The target is a type II toxin-antitoxin system VapC family toxin from Actinomycetota.

Target sequence: MKLLLDTHAFLWLTLGDDRLPQSARMIIDASDDIVLSTASVWEAEIKRAAGRLRVPPVEASAHAAGIPVIPVTATEATHAAGLPRHHRDPFDRMLVAQAQLSSRVLITRDADLRSYAVAVAW

Starting minibinder sequence: RRRRRLRRRMRRALRLIMRRRRRKLRAILRAPDGESGSSSGGSYSRREKRAAARRFERNYAELTRIYEDFLAQ

Structure prediction before any mutation:
């Protein structure tokens, strides 16, 4: 199963935070192919730089944990911009687009993202 | 008190993350030996196996450093 972690799923994984449920932890542990988006790095680092989020450096943590950080491509950005307006957050819309185009399961708490044609798990 | 709980949680998280990585390394090390540079699945050269082990140790050391630096703040 190929996974894309949403921003909070990755952060809670690294912090050992119980808001990441056992079901999500088991899926992550079993997967051989997990990535983090550059969009999630950007979102988290904006908050970290502003003092709104206390986490280890996001990209360095992902790489050391064996979770490659994938870039955002122009094709993905165009796809994200064209998504139905079920959700307003540009970071979440990008993750949906990347998951759809890469055939990845998006690991996310946000049930509203199920309104998109994307596989979701939590 | 809160700082101690966070430290314990993060150290446990580190161990669980690296347990997943160690399982993958063990699978590589147990696979049949193959020729260096082979693209076929299910086998790895001795050089590839040594490289995988070194990468694992580097990643473990780096994640440990990242976590300890964070917790010292």
């Amino acid at each position: 199963m190929k996974l894309l972690l949403d921003t909070h799923a990755f952060l809670w994984l690294t912090l050992g935070d119980d808001r990441l449920p056992q079901s999500a932890r088991m899926i992550i542990d079993a997967s051989d192919d997990i990535v983090l988006s550059t969009a999630s790095v950007w979102e988290a680092e904006i908050k970290r730089a502003a003092g709104r989020l206390r986490v280890p450096p996001v990209e360095a943590s992902a790489h050391a944990a064996g979770i490659p950080v994938i870039p955002v491509t122009a094709t993905e950005a165009t796809h994200a911009a064209g998504l139905p307006r079920h959700h307003r957050d540009p970071f979440d819309r990008m993750l949906v687009a990347q998951a759809q185009l890469s055939s990845r399961v998006l690991i996310t708490r946000d049930a509203d993202l199920r309104s998109y044609a994307v596989a979701v798990a939590w | 008190r809160r700082r101690r709980r966070l430290r314990r949680r993060m150290r446990r998280a580190l161990r669980l993350i690296m347990r997943r990585r160690r399982r993958k390394l063990r699978a590589i090390l147990r696979a049949p030996d193959g020729e260096s540079g082979s693209s076929s699945g299910g086998s790895y050269s001795r050089r590839e196996k040594r490289a995988a082990a070194r990468r694992f140790e580097r990643n473990y050391a780096e994640l440990t450093r990242i976590y300890e630096d964070f917790l010292a703040q």

All structures and binding effects described here came from computational prediction, not from measurement.

## Candidate 1: L63H and Y67T

With L63H and Y67T in the binder's second helix, the design ranked worse than the starting sequence, which remained the reference. His63 lay against target Ala64, as leucine had. Tyr67, however, had both packed against target Thr14 and hydrogen-bonded to its backbone, and the much shorter threonine found no lasting contact. That lost reach probably outweighed a new contact between binder Ile66 and target Pro56.

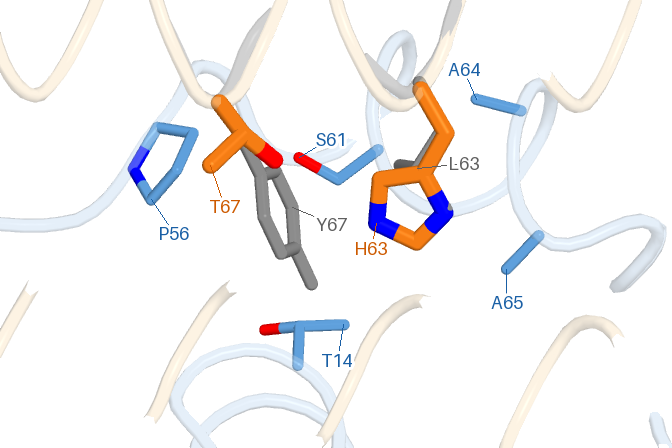
L63H and Y67T near target Thr14, Pro56 and Ala64, with old side chains gray, new ones orange and target residues blue. In every panel, a dashed line is a polar contact in that particular model; the discussion ignores those that don't recur across predictions.

## Candidate 2: R9Q and A13N

R9Q and A13N, both in the first helix, had a negative predicted effect. Position 9 stayed marginal, while Asn13 hydrogen-bonded to the backbone of target Leu13 and Thr14, which alanine had only grazed. Yet binder Met10 lost target Pro56, and binder Arg20 lost its bond to target Ile28. The larger residue may have bought local bonds by disturbing the fit elsewhere.

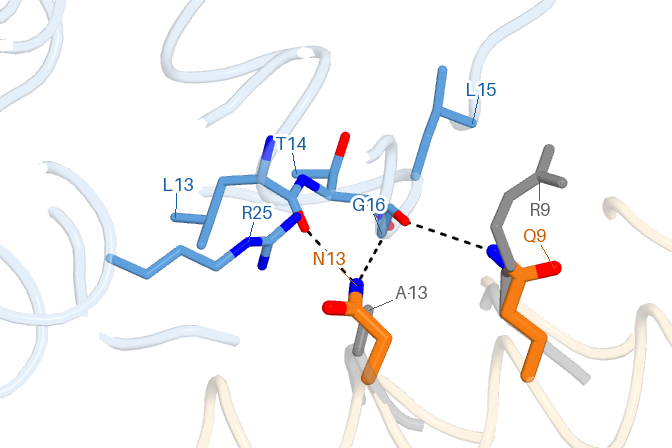
A13N and R9Q beside target Leu13, Thr14, Leu15 and Gly16.

## Candidate 3: M10F and K24L

M10F and K24L in the first helix improved the modelled interface, and this candidate became the reference. Phe10 kept methionine's contact with target Leu15, though not with Pro56, and Leu24 rested against target Asp32, which lysine had hardly reached. Binder Arg12, Ala13 and Leu16 gained contacts with target Gly16, Thr14 and Leu13, respectively, while binder Arg23 lost a salt bridge and Phe70 a backbone bond. The hydrophobic pair may have seated the helix better, but neither mutation was tested alone.

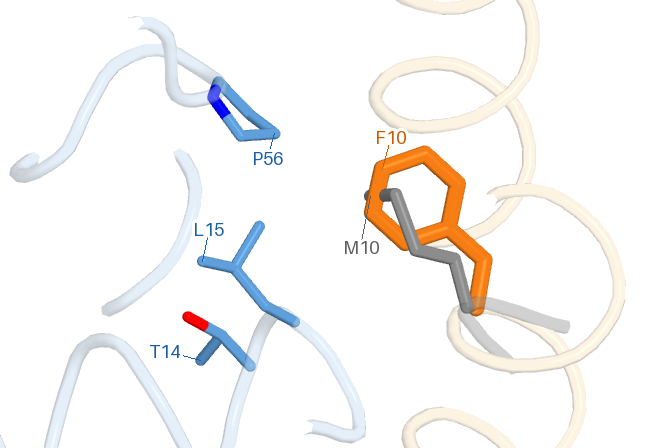
M10F with target Thr14, Leu15 and Pro56.

## Candidate 4: L63S and Q73N

The candidate carrying L63S in the second helix and Q73N at the C-terminus was predicted to bind far more weakly. Position 73 only brushed target Arg54 before and after. Ser63 replaced leucine's packing on target Ala64 with a backbone hydrogen bond, and binder Phe10, Arg20 and Arg23 lost contacts, although Arg23 regained its salt bridge to target Asp29. A small polar group seems a poor substitute for leucine on this nonpolar patch.

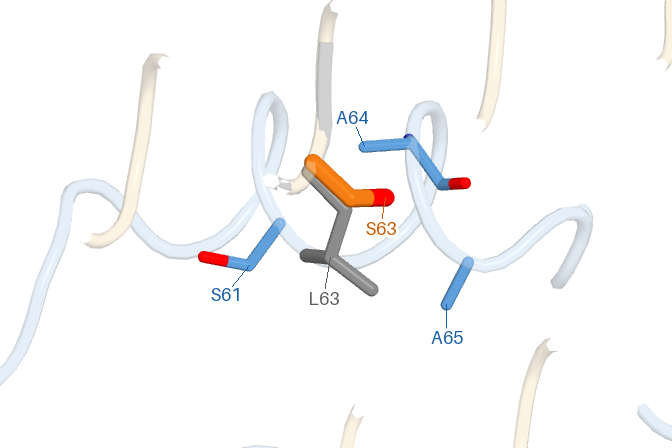
L63S facing target Ser61, Ala64 and Ala65.

## Candidate 5: R9T and L16I

R9T and L16I, in the first helix, left the ranking essentially unchanged and were not kept. Thr9 gave up arginine's salt bridge with target Asp17 but hydrogen-bonded to the backbone of target Leu15. Ile16 only skimmed target Leu13, Arg25 and Asp29, where leucine had packed. Fresh packing by binder Arg20 and Tyr67 may have helped balance the losses.

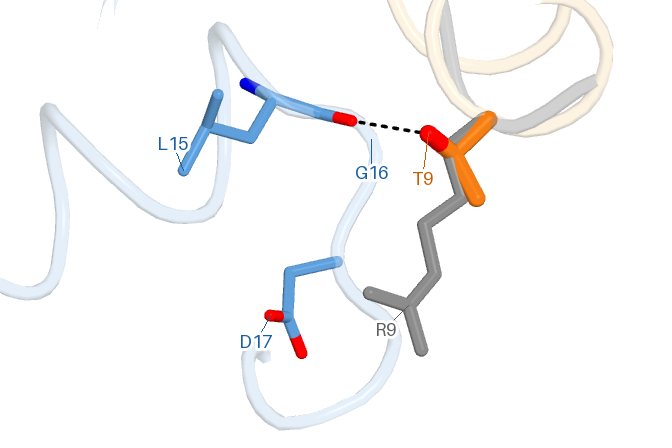
R9T next to target Leu15, Gly16 and Asp17.

## Candidate 6: R12E and R20T

After R12E and R20T in the first helix, the modelled interface deteriorated sharply. Arg12 had bonded to the backbone of target Gly16 and paired with Asp18; glutamate, sharing that aspartate's charge, held no stable contact. Arg20 had hydrogen-bonded to the backbone of target Ile28 and Ser31 and packed against Asp29 and Ile34, whereas threonine managed only a backbone bond to Asp29. Either loss could have been costly.

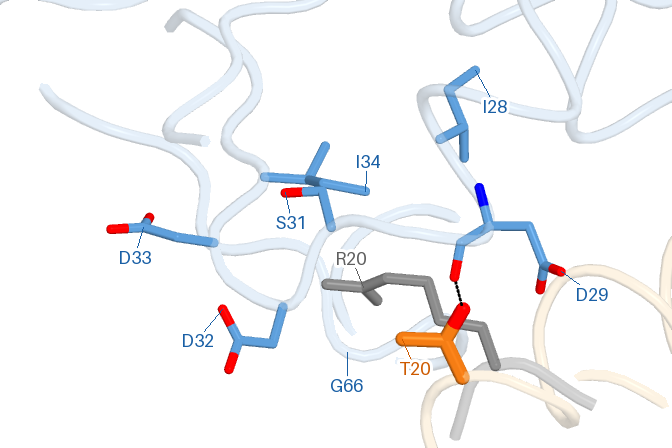
R20T among target Ile28, Asp29, Ser31 and Ile34.

## Candidate 7: R19V and R23E

Combining R19V and R23E in the first helix made the design rank far worse. No reliable bound arrangement emerged, so the new contacts could not be read. In the reference, Arg19 had only grazed target Asp29, but Arg23 had bonded to the backbone of Asp29 and Ala30 and formed a salt bridge with Asp32. Removing positive charge and adding an acid beside these aspartates plausibly caused repulsion.

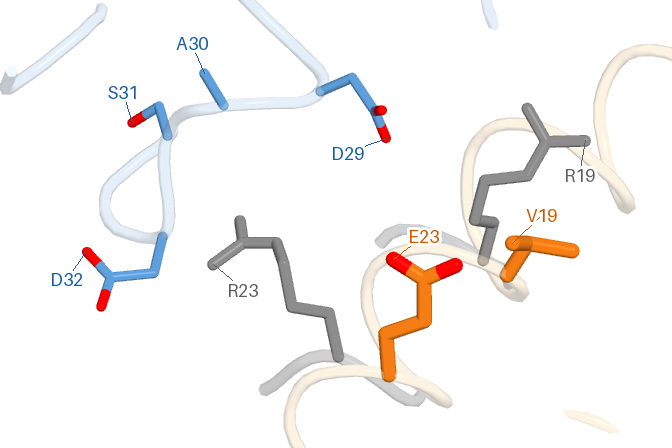
R23E and R19V opposite target Asp29, Ala30, Ser31 and Asp32.

## Candidate 8: R9N and R21Q

With R9N and R21Q in the first helix, the binder was predicted to bind more tightly and became the new reference. Asn9 stayed against target Gly16 without arginine's salt bridge to Asp17. Arg21 had simply leaned on target Gly66, whereas Gln21 packed against Ala65 and hydrogen-bonded to the backbone of Ala64 and Ala65. An amide suits exposed backbone at a helix end, making Gln21 the likelier contributor, though the pair was not separated.

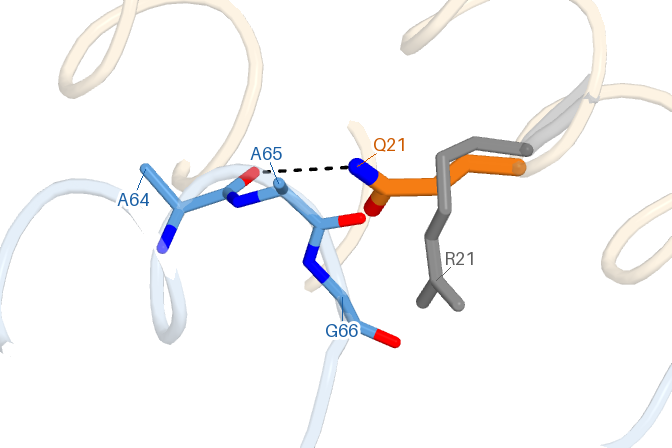
R21Q beside target Ala64, Ala65 and Gly66.

## Candidate 9: R12K and L16F

The predicted effect of R12K and L16F, both in the first helix, was neutral, so the reference stood. Lys12 preserved the salt bridge with target Asp18 but dropped the backbone bond to Gly16. Phe16 added target Leu13 to leucine's contacts with Arg25 and Asp29, while binder Ala13 and Arg23 lost contacts. The ring apparently fitted without bringing a net benefit.

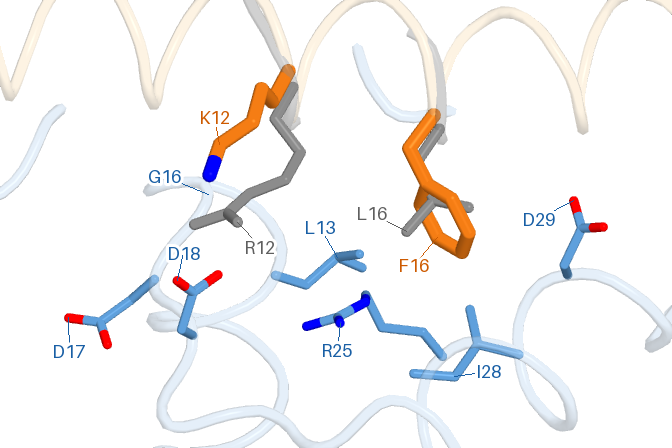
L16F and R12K near target Leu13, Gly16, Asp18, Arg25 and Asp29.

## Candidate 10: R2E and S45T

R2E near the binder's N-terminus and S45T in its connecting loop made no appreciable difference to the ranking, and neither was retained. The original residues had no persistent contact with the target. Glu2 just brushed target Arg54, and Thr45 remained unengaged. Even a charge reversal seemed to matter little this far out on the interface's edge.

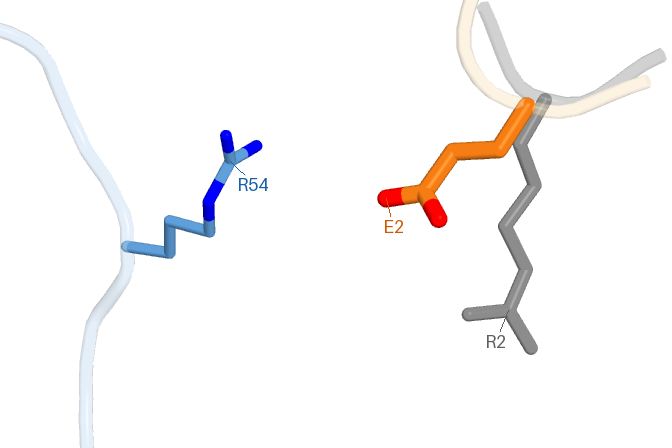
R2E with target Arg54.

## Candidate 11: R23E and F70Y

Pairing R23E in the first helix with F70Y in the second gave a design that ranked worse. Tyr70 preserved phenylalanine's packing on target Arg54, Val55 and Pro56 and added a backbone bond to Arg54. Glu23 lost arginine's backbone bonds to target Asp29, Ala30 and Ser31 and its salt bridge with Asp32, and binder Gln21 stopped packing on target Ala65. As in candidate 7, the charge reversal was the likelier culprit.

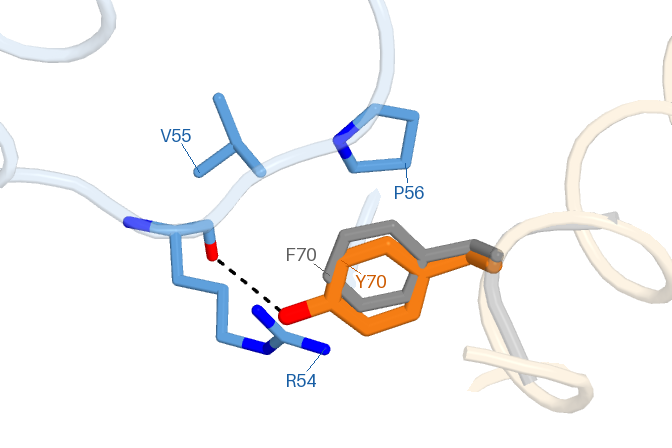
F70Y against target Arg54, Val55 and Pro56.

## Candidate 12: R12K and E62A

With R12K in the first helix and E62A in the second, the modelled interface was about as good as before, and the reference stayed. This time Lys12 kept both the bond to target Gly16 and the salt bridge with Asp18, again suggesting that either basic residue could serve. Ala62 lost most of glutamate's contact with target Ala64, at little apparent cost.

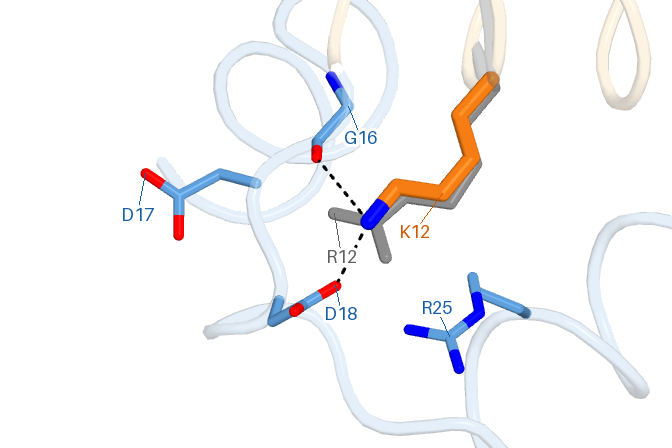
R12K near target Gly16, Asp17, Asp18 and Arg25.

## Candidate 13: R19L and I66L

R19L in the first helix and I66L in the second had a strongly negative predicted effect. Arg19 formed a salt bridge with target Asp29 in the current reference, which uncharged leucine could not replace. Leu66 kept isoleucine's contact with target Ala60 but lost Pro56, perhaps because it branches differently. Binder Ile17, Arg20 and Gln21 also lost packing, so the damage spread beyond the mutated sites.

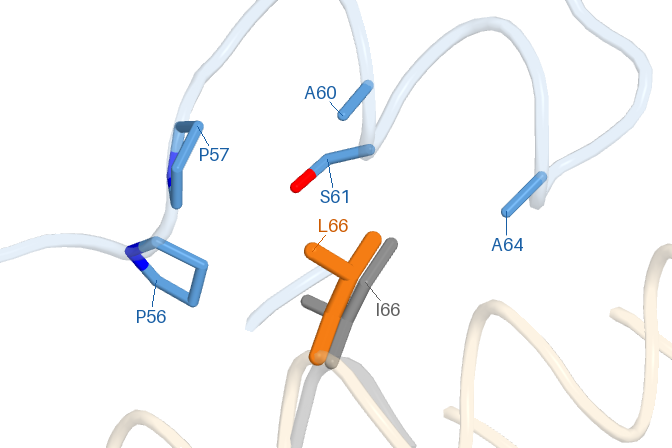
I66L beside target Pro56, Pro57 and Ala60.

## Candidate 14: R20E and R23N

The design with R20E and R23N in the first helix ranked far worse, and it could not be placed on the target with confidence. Both arginines had hydrogen-bonded to the backbone within target residues Asp29 to Ser31, and Arg23 had also paired with Asp32. The shorter replacements lacked their positive charge, and glutamate cannot donate those bonds, which probably left this acidic stretch without a suitable partner.

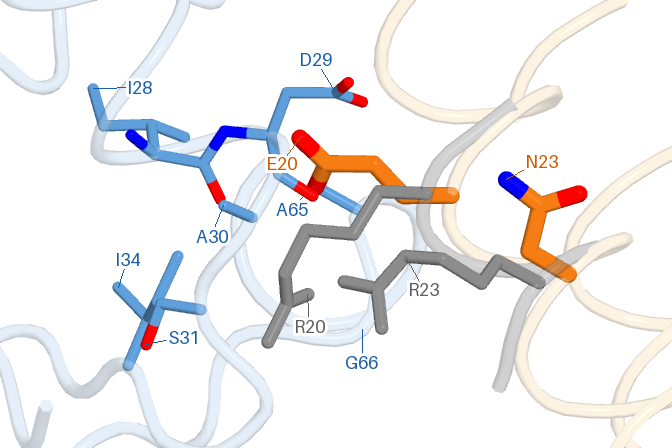
R20E and R23N, laid onto the reference's pose, near target Asp29, Ala30, Ser31 and Ile34.

## Candidate 15: Q21E and E62W

Q21E in the first helix, together with E62W in the second, was predicted to weaken binding greatly and yielded no trustworthy bound structure. Glutamate matches glutamine in size but lacks the amide hydrogens that probably bonded to the backbone of target Ala64 and Ala65. Tryptophan may also have crowded target Ala64, where Glu62 had packed. Without a dependable structure, both explanations remained conjecture.

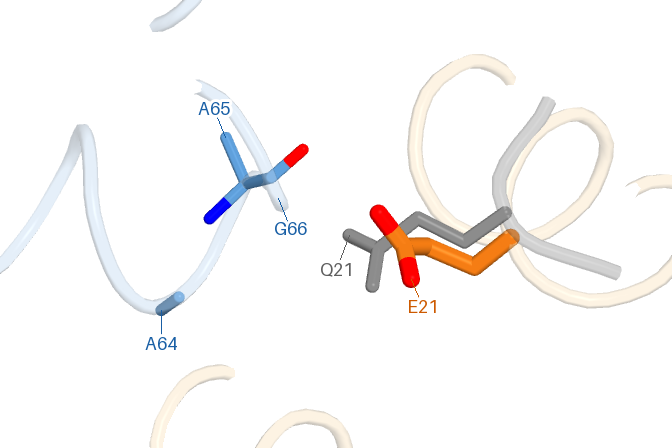
Q21E, laid onto the reference's pose, by target Ala64, Ala65 and Gly66.

## Candidate 16: A13L and L24F

On introducing A13L and L24F into the first helix, the modelled interface deteriorated greatly. Binder Leu13 added target Leu13 to alanine's contact with Thr14, and Phe24 stayed against target Asp32. However, binder Phe10 and Gln21 lost their packing on target Leu15 and Ala65. As in candidate 2, enlarging position 13 may have pushed the helix out of place, though Phe24 could have contributed.

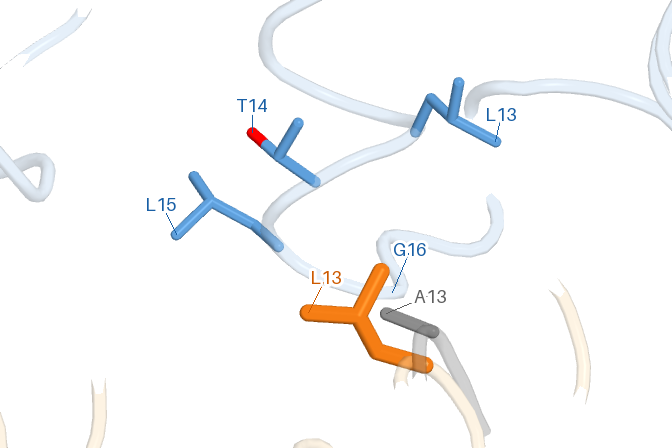
A13L against target Leu13, Thr14, Leu15 and Gly16.

## Candidate 17: L63W and F70T

L63W and F70T in the second helix produced a candidate that ranked far worse. Trp63 reached beyond target Ala64 to Thr14 and Ser61, but Thr70 kept only a trace of phenylalanine's packing on target Arg54, Val55 and Pro56. Binder Phe10 and Ile17 lost packing too, and Tyr67 lost its bond to target Thr14. Crowding by tryptophan, removal of the phenyl ring, or both could explain this.

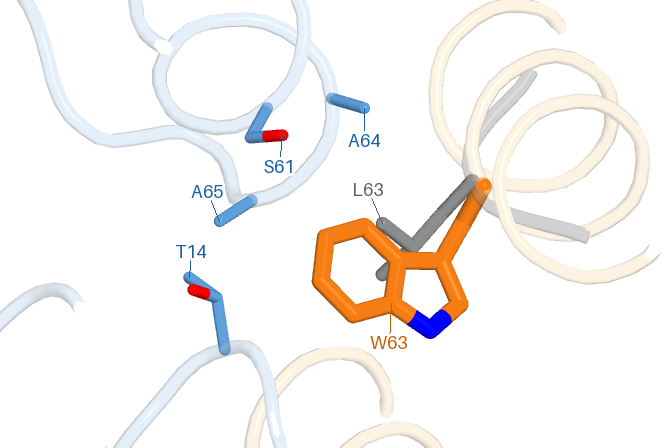
L63W among target Thr14, Ser61, Ala64 and Ala65.

## What the predictions favor

Candidate 8 was the best design overall, carrying R9N, M10F, R21Q and K24L. It ranked better than the start, and its interface was predicted with confidence.

Final sequence: RRRRRLRRNFRRALRLIMRRQRRLLRAILRAPDGESGSSSGGSYSRREKRAAARRFERNYAELTRIYEDFLAQ

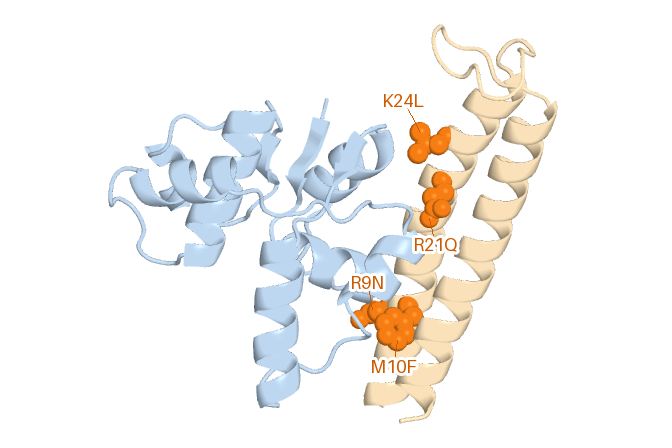
The final complex, with the target pale blue, the binder pale orange and side chains that differ from the start as orange spheres.

Because mutations came in pairs, individual preferences are inferences. The predictions favor positive charge facing the target's aspartates: arginine or lysine at binder position 12 for Asp18, and arginines at 19, 20 and 23 for the side chains and backbone from Asp29 to Asp32. They also favor glutamine at 21, bonding to the backbone of target Ala64 and Ala65.

For packing, the favored binder residues are Phe10 on target Leu15, a small Ala13 on Thr14, Ile17 on Leu13 and Ala65, Leu24 on Asp32, Leu63 on Ala64, and Ile66 on Pro56 and Ala60. Aromatic rings appear to suit position 67, at target Thr14, and position 70, across target Arg54 to Pro56. Binder positions 2, 9, 16 and 45 seem tolerant.

The predictions argue against acids at binder positions 12, 20, 21 and 23, added bulk at 13, tryptophan at 62 or 63, and small polar residues at 63, 67 or 70, even when a change gains a contact of its own.